Editing a nanobody against an acylphosphatase

The target is an acylphosphatase from Desulfobulbales, or possibly one domain of it. The binder, a nanobody, is modelled against a helical part of its surface.

Target sequence: MSAQRMRALVHGQVQGVFFREHTRRQAHALDLRGWVRNRPDGTVETVFEGTPQSVSRMSSWLWLGSPMARVLRVETNEEVIGDLLPSGFEIRF

Starting nanobody: QVQLQESGGGLVQAGGSLRLSCAASGNTSGLNLMGWYRQAPGKEREFVAAIDRDGYPIYADSVKGRFTISRDNAKNTVYLQMNSLKPEDTAVYYCASLNRNYWGQGTQVTVSS

Predicted complex (target, then binder):
Amino acid sequence: MSAQRMRALVHGQVQGVFFREHTRRQAHALDLRGWVRNRPDGTVETVFEGTPQSVSRMSSWLWLGSPMARVLRVETNEEVIGDLLPSGFEIRF
Amino acid sequence: QVQLQESGGGLVQAGGSLRLSCAASGNTSGLNLMGWYRQAPGKEREFVAAIDRDGYPIYADSVKGRFTISRDNAKNTVYLQMNSLKPEDTAVYYCASLNRNYWGQGTQVTVSS
Repeated sequence: MSAQRMRALVHGQVQGVFFREHTRRQAHALDLRGWVRNRPDGTVETVFEGTPQSVSRMSSWLWLGSPMARVLRVETNEEVIGDLLPSGFEIRF
Repeated sequence: QVQLQESGGGLVQAGGSLRLSCAASGNTSGLNLMGWYRQAPGKEREFVAAIDRDGYPIYADSVKGRFTISRDNAKNTVYLQMNSLKPEDTAVYYCASLNRNYWGQGTQVTVSS
């Protein structure tokens, strides 16, 4: 089984709009592990790992985001899988 | 180095339909996530729909069930079928390659009540 890990930074009106909770819901639906957090600079950062198809689907979904979000840009970078992520998907503070 | 050209906009009565097209030309290799944003006068632009290279679509909640995005990779063209149009759908619609940050010039859609 191959896995892919992606890190994304989401720019726009993306904090205070339940973005992290919706990201967790989406990750569970896609069987992704990882985490999502708000950054002090106003962006949302997320790391997600799973099949290449699920990673691609999450990367695409981030352009939509939560219902009240206004996503202007999503930056993605593939990461080398090293340290284990938690078995689920967490909201980090 | 990539040009995106929208077409198919116009004036339509509420409840009507329009089909937008977005043709990509130039160096189209590497185009993946393609989509549509819209901007009404005095408002921020908003996401409408996107479709990846494999044909997997994503829709904003406000258009889900009414709009259908599709693509023809051989023609490098993305389509947005807009049904059950409402006055709130009035905007300039922009085609974009989201993963490469290319944007079209926009096409006006006006829905009269």

All structures and binding outcomes here are predictions, with no affinity measurements behind them. Numbering runs sequentially along each chain, not by an antibody scheme. Edited residues always belong to the nanobody. Each mutant is made from, and compared with, the best design so far, called the parent.

1. Problem: In CDR1, Leu33 packs against target Ser60 and Trp63; in CDR2, Asp52 forms a salt bridge with target Arg57. Good or bad for binding: glycine in place of Leu33, with tyrosine in place of Asp52? Solution: Very bad, in the prediction. No reliable pose emerges. Lost packing, lost charge or added bulk could each be responsible.

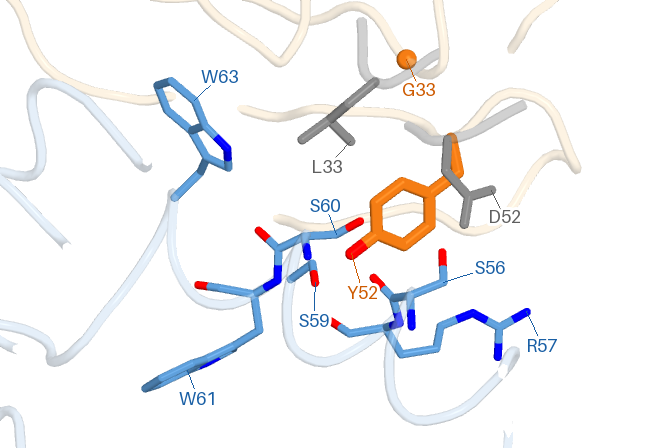
Glycine at 33 and tyrosine at 52 are laid onto the parent's pose near target Arg57, Ser60 and Trp63, with old side chains gray, new ones orange and target residues blue. Throughout, dashed lines are the polar contacts of just the one model drawn; some don't hold up in repeat predictions, and the text doesn't count them.

2. Problem: Tyr56, in CDR2, lies against target Arg57. Is arginine in place of Tyr56 harmful or helpful? Solution: Very harmful, the model suggests. The nanobody finds no convincing placement. An aromatic ring can stack against arginine, whereas a second positive charge probably repels it.

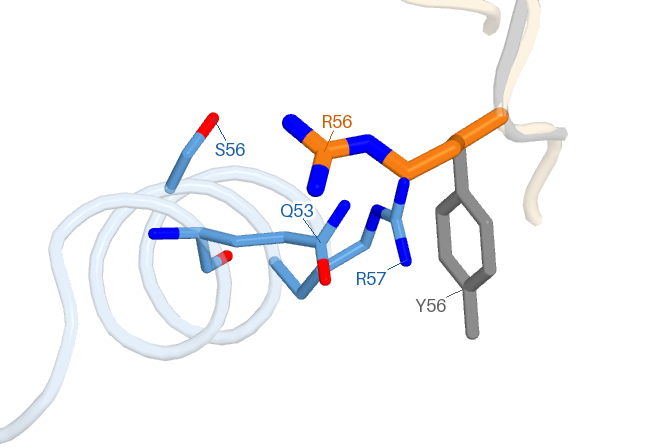
Arginine in place of Tyr56 is laid onto the parent's pose near target Gln53 and Arg57.

3. Problem: Ile58, in CDR2, contacts target Ser60, Trp61 and Leu64; Asn99, in CDR3, has no stable partner. Should leucine in place of Ile58, with glutamate in place of Asn99, go into the affinity-maturation round? Solution: Yes; the pair is predicted to boost binding, and this mutant becomes the parent. Leu58 keeps Ser60 and Trp61, while Glu99 reaches target Trp63. In the framework, Glu44 gains packing against target Arg70, Tyr37 loses its hydrogen bond to the backbone of target Val71, and Phe47 leaves Trp63. The new CDR3 contact may help, but neither edit is tested alone.

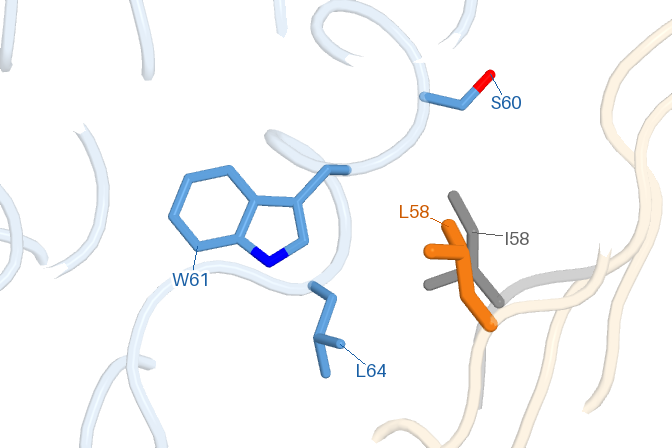
Leucine in place of Ile58 is shown with target Ser60, Trp61 and Leu64.

4. Problem: Tyr56 still rests on target Arg57. Good or bad for binding: glycine in place of Tyr56? Solution: Predicted to be very bad. The model cannot settle on a pose. Glycine adds no charge, so losing the ring, perhaps along with loop stiffness, seems damaging enough.

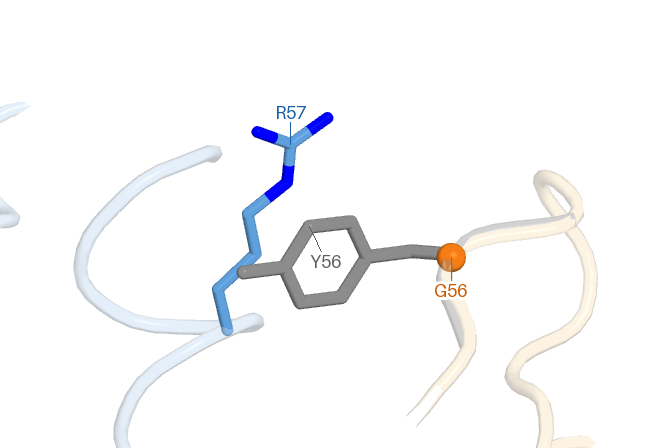
Glycine in place of Tyr56 is laid onto the parent's pose beside target Arg57.

5. Problem: Is lysine in place of Tyr56, the neighbor of target Arg57, harmful or helpful? Solution: Very harmful, by the computation. No dependable complex forms. Like arginine, lysine removes the ring and probably puts positive charge beside positive charge.

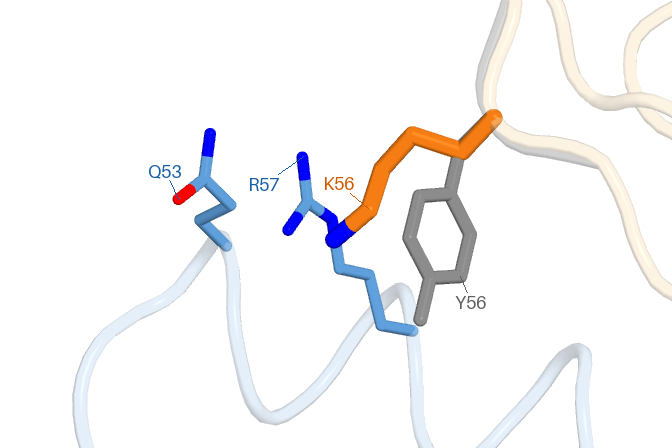
Lysine in place of Tyr56 is laid onto the parent's pose near target Gln53 and Arg57.

6. Problem: Leu58 contacts target Ser60 and Trp61, and Glu99 contacts target Trp63. Should isoleucine in place of Leu58, with phenylalanine in place of Glu99, go forward? Solution: No; the pair is expected to undermine binding severely. The pose becomes uncertain. Since the starting design accommodates isoleucine, suspicion falls on the bulky, uncharged phenylalanine, though it is not isolated.

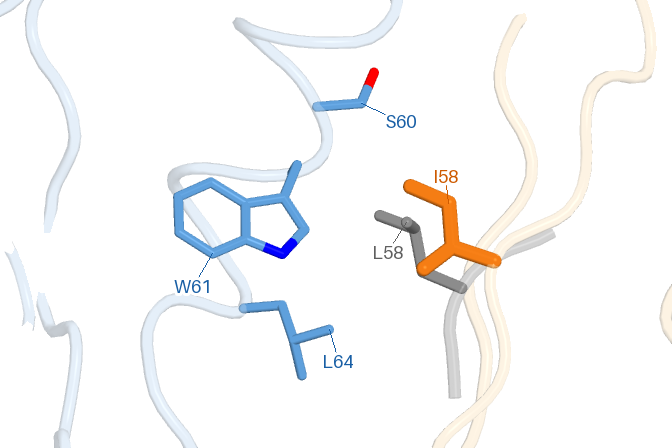
Isoleucine in place of Leu58 is shown with target Ser60, Trp61 and Leu64.

7. Problem: In this parent, Asp52 only grazes target Ser60, while Tyr56 packs against target Arg57. Good or bad for binding: proline in place of Asp52, with phenylalanine in place of Tyr56? Solution: Neither; predicted binding is about the same, and the parent stays. Pro52 brushes Ser60, and Phe56 keeps the Arg57 contact. The ring at 56 apparently matters more than its hydroxyl.

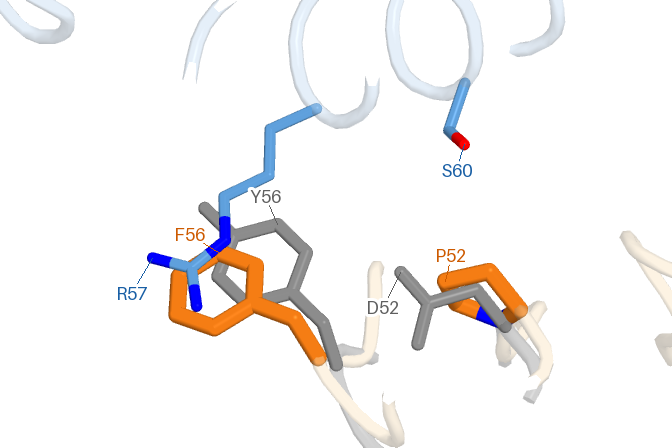
Proline at 52 and phenylalanine at 56 are shown with target Arg57 and Ser60.

8. Problem: Leu33 touches target Ser60 and Trp63, and Leu98, in CDR3, also meets Trp63. Is tyrosine in place of Leu33, with tryptophan in place of Leu98, harmful or helpful? Solution: Very harmful, as modelled. No credible pose remains. Two large rings may overcrowd the space around Trp63, though either edit could be responsible.

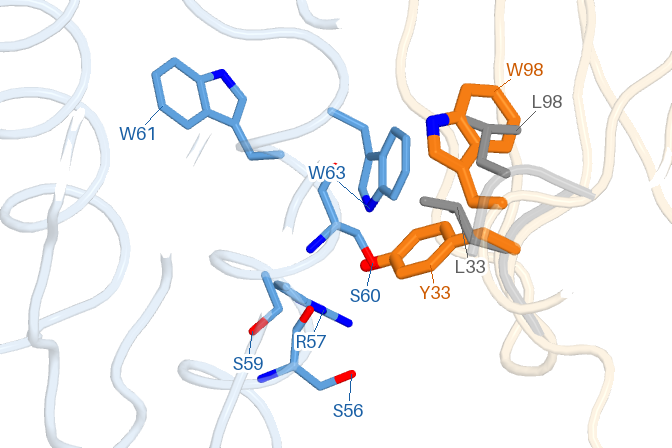
Tyrosine at 33 and tryptophan at 98 are laid onto the parent's pose near target Ser60, Trp61 and Trp63.

9. Problem: Leu98 lies against target Trp63. Should aspartate in place of Leu98 go into the affinity-maturation round? Solution: No; predicted binding falls sharply. The nanobody has no clear placement. A short, charged side chain is costly to shield from water and probably replaces leucine poorly against the indole ring.

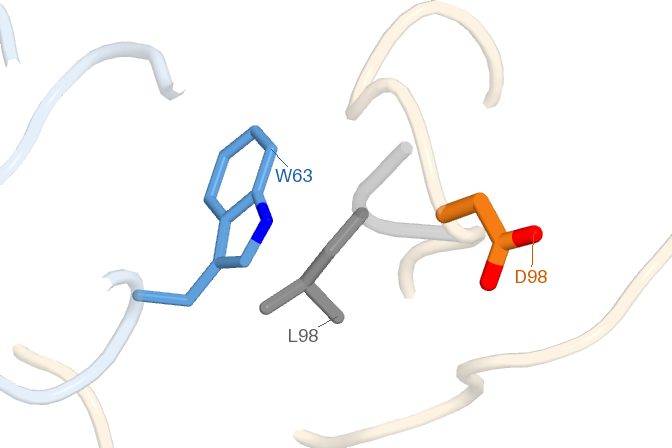
Aspartate in place of Leu98 is laid onto the parent's pose beside target Trp63.

10. Problem: Leu33 spans target Ser60 and Trp63. Good or bad for binding: serine in place of Leu33? Solution: Very bad, the model predicts. It offers no trustworthy pose. Small, polar serine probably cannot supply leucine's hydrophobic packing.

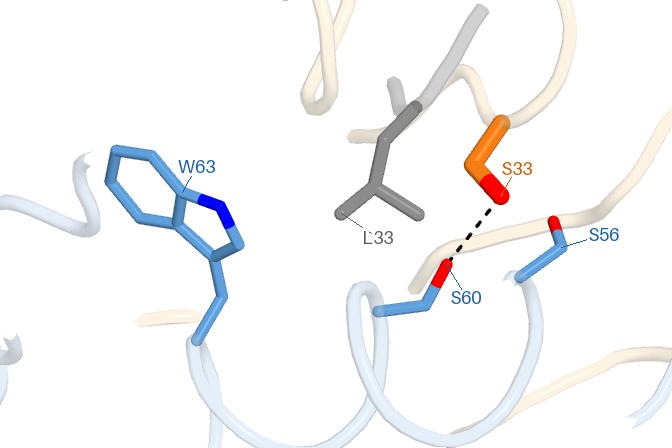
Serine in place of Leu33 is shown with target Ser56, Ser60 and Trp63.

11. Problem: Is asparagine in place of Leu33, beside target Ser60 and Trp63, harmful or helpful? Solution: Predicted to be very harmful. The pose is again unresolved. Asparagine roughly matches leucine in shape, which suggests that nonpolar character counts here as well as size.

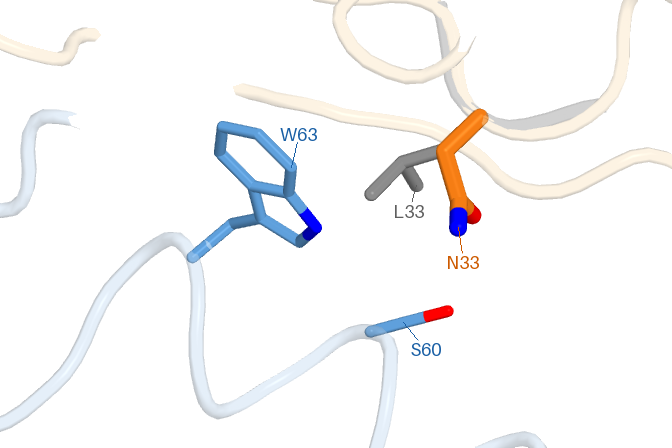
Asparagine in place of Leu33 is laid onto the parent's pose near target Ser60 and Trp63.

12. Problem: Gly30, in CDR1, has no lasting target contact, and Asp52 just brushes target Ser60. Should asparagine in place of Gly30, with isoleucine in place of Asp52, go forward? Solution: Yes; computed binding improves, making this mutant the parent. The pose shifts. Asn30 has no steady partner, but Ile52 packs against target Arg57 and Ser60. Nanobody Asn32 gains a hydrogen bond to Ser60, Asp54 a salt bridge to Arg57, and Tyr56 a contact with target Leu30. Meanwhile, Leu33 and Leu58 loosen from Ser60, and Glu44 loses its packing on target Arg70. Isoleucine plausibly suits the hydrocarbon stem of Arg57, but the credit belongs to the pair.

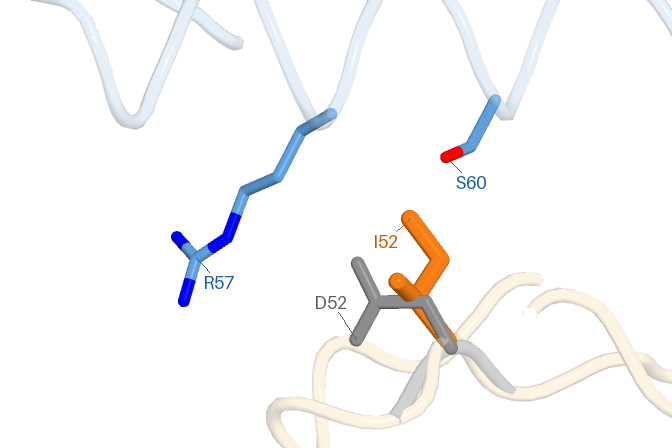
Isoleucine in place of Asp52 is shown with target Arg57 and Ser60, the old binder laid onto the new pose.

13. Problem: Leu98 now only skims target Trp63. Good or bad for binding: isoleucine in place of Leu98? Solution: Good, in the prediction, and this mutant becomes the parent. Ile98 touches Trp63 just as lightly, so the contacts do not explain the gain. Branching nearer the backbone might steady CDR3.

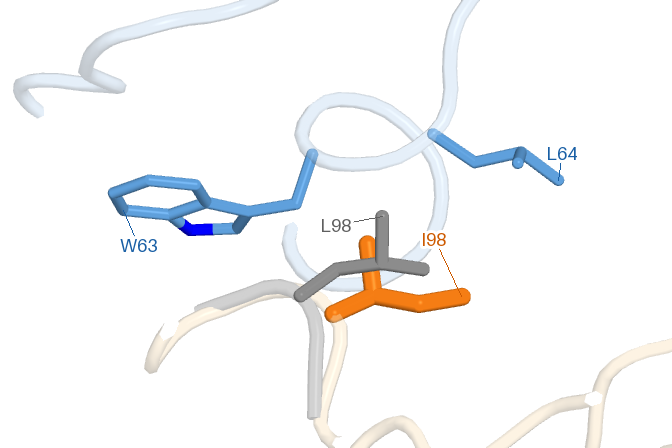
Isoleucine in place of Leu98 is shown with target Trp63 and Leu64.

14. Problem: Tyr56 now packs against target Leu30 and Arg57. Is serine in place of Tyr56 harmful or helpful? Solution: Very harmful, as computed. Ser56 holds no stable contact. Nanobody Leu33 and Leu58 gain packing on target Leu64, but framework Asp61 loses a salt bridge to target Arg25, and framework Lys64 moves away from that like charge. A hydroxyl apparently cannot stand in for the ring.

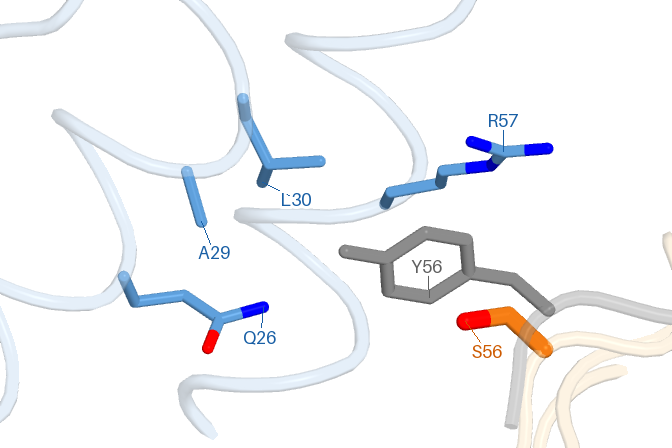
Serine in place of Tyr56 is shown with target Gln26, Ala29, Leu30 and Arg57.

15. Problem: Asn32, in CDR1, hydrogen-bonds to target Ser60, while Leu33 lightly touches target Ser60, Trp63 and Leu64. Should alanine in place of Asn32, with tyrosine in place of Leu33, go into the affinity-maturation round? Solution: No; the pair is predicted to weaken binding greatly. No reliable pose survives. Alanine's side chain cannot hydrogen-bond, and tyrosine may crowd the helix; their effects cannot be separated.

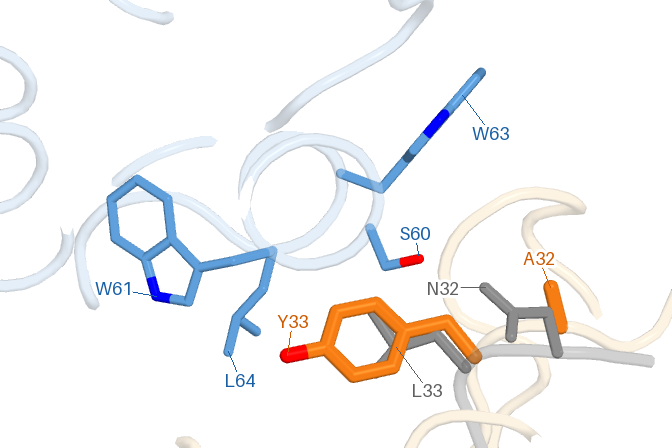
Alanine at 32 and tyrosine at 33 are shown with target Ser60, Trp61, Trp63 and Leu64.

16. Problem: Glu99 rests against target Trp63. Good or bad for binding: leucine in place of Glu99? Solution: Very bad, the model indicates. Leu99 still packs against Trp63, so the contacts leave the drop unexplained. This position may prefer a polar tip, which would also fit the phenylalanine result.

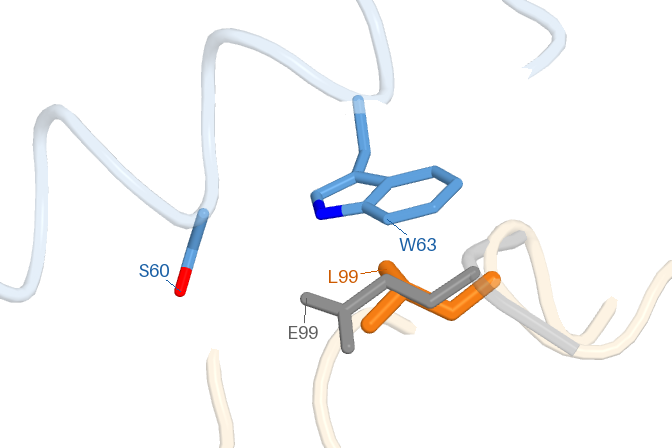
Leucine in place of Glu99 is shown with target Ser60 and Trp63.

The best design overall is mutant 13, carrying Asn30, Ile52, Leu58, Ile98 and Glu99. It has a confidently modelled interface and is predicted to bind far better than the start.

Final nanobody: QVQLQESGGGLVQAGGSLRLSCAASGNTSNLNLMGWYRQAPGKEREFVAAIIRDGYPLYADSVKGRFTISRDNAKNTVYLQMNSLKPEDTAVYYCASIERNYWGQGTQVTVSS

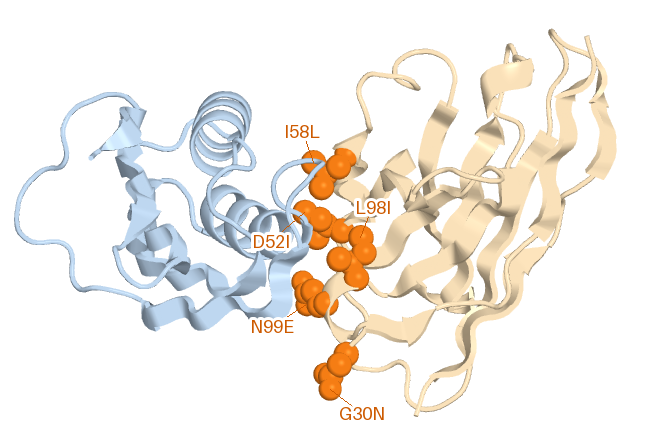
The final complex shows the target in pale blue, the nanobody in pale orange, and side chains that differ from the start as orange spheres.

Against this target, the predictions favor an aromatic ring at nanobody position 56, covering target Leu30 and Arg57. They favor aliphatic side chains nearby: Ile52 against target Arg57 and Ser60, and Leu58 against target Trp61, though both arrive in paired edits. Around target Trp63, they favor leucine at 33, isoleucine at 98 and glutamate at 99. The final model also uses nanobody Phe47 against target Leu64, Asn32 hydrogen-bonded to target Ser60, and Asp54 and Asp61 paired with target Arg57 and Arg25, respectively.

The predictions argue against small or positive side chains at 56, polar ones at 33, aspartate at 98 and leucine at 99. Large rings at 33, 98 and 99 also look unfavorable, although they appear only alongside other edits.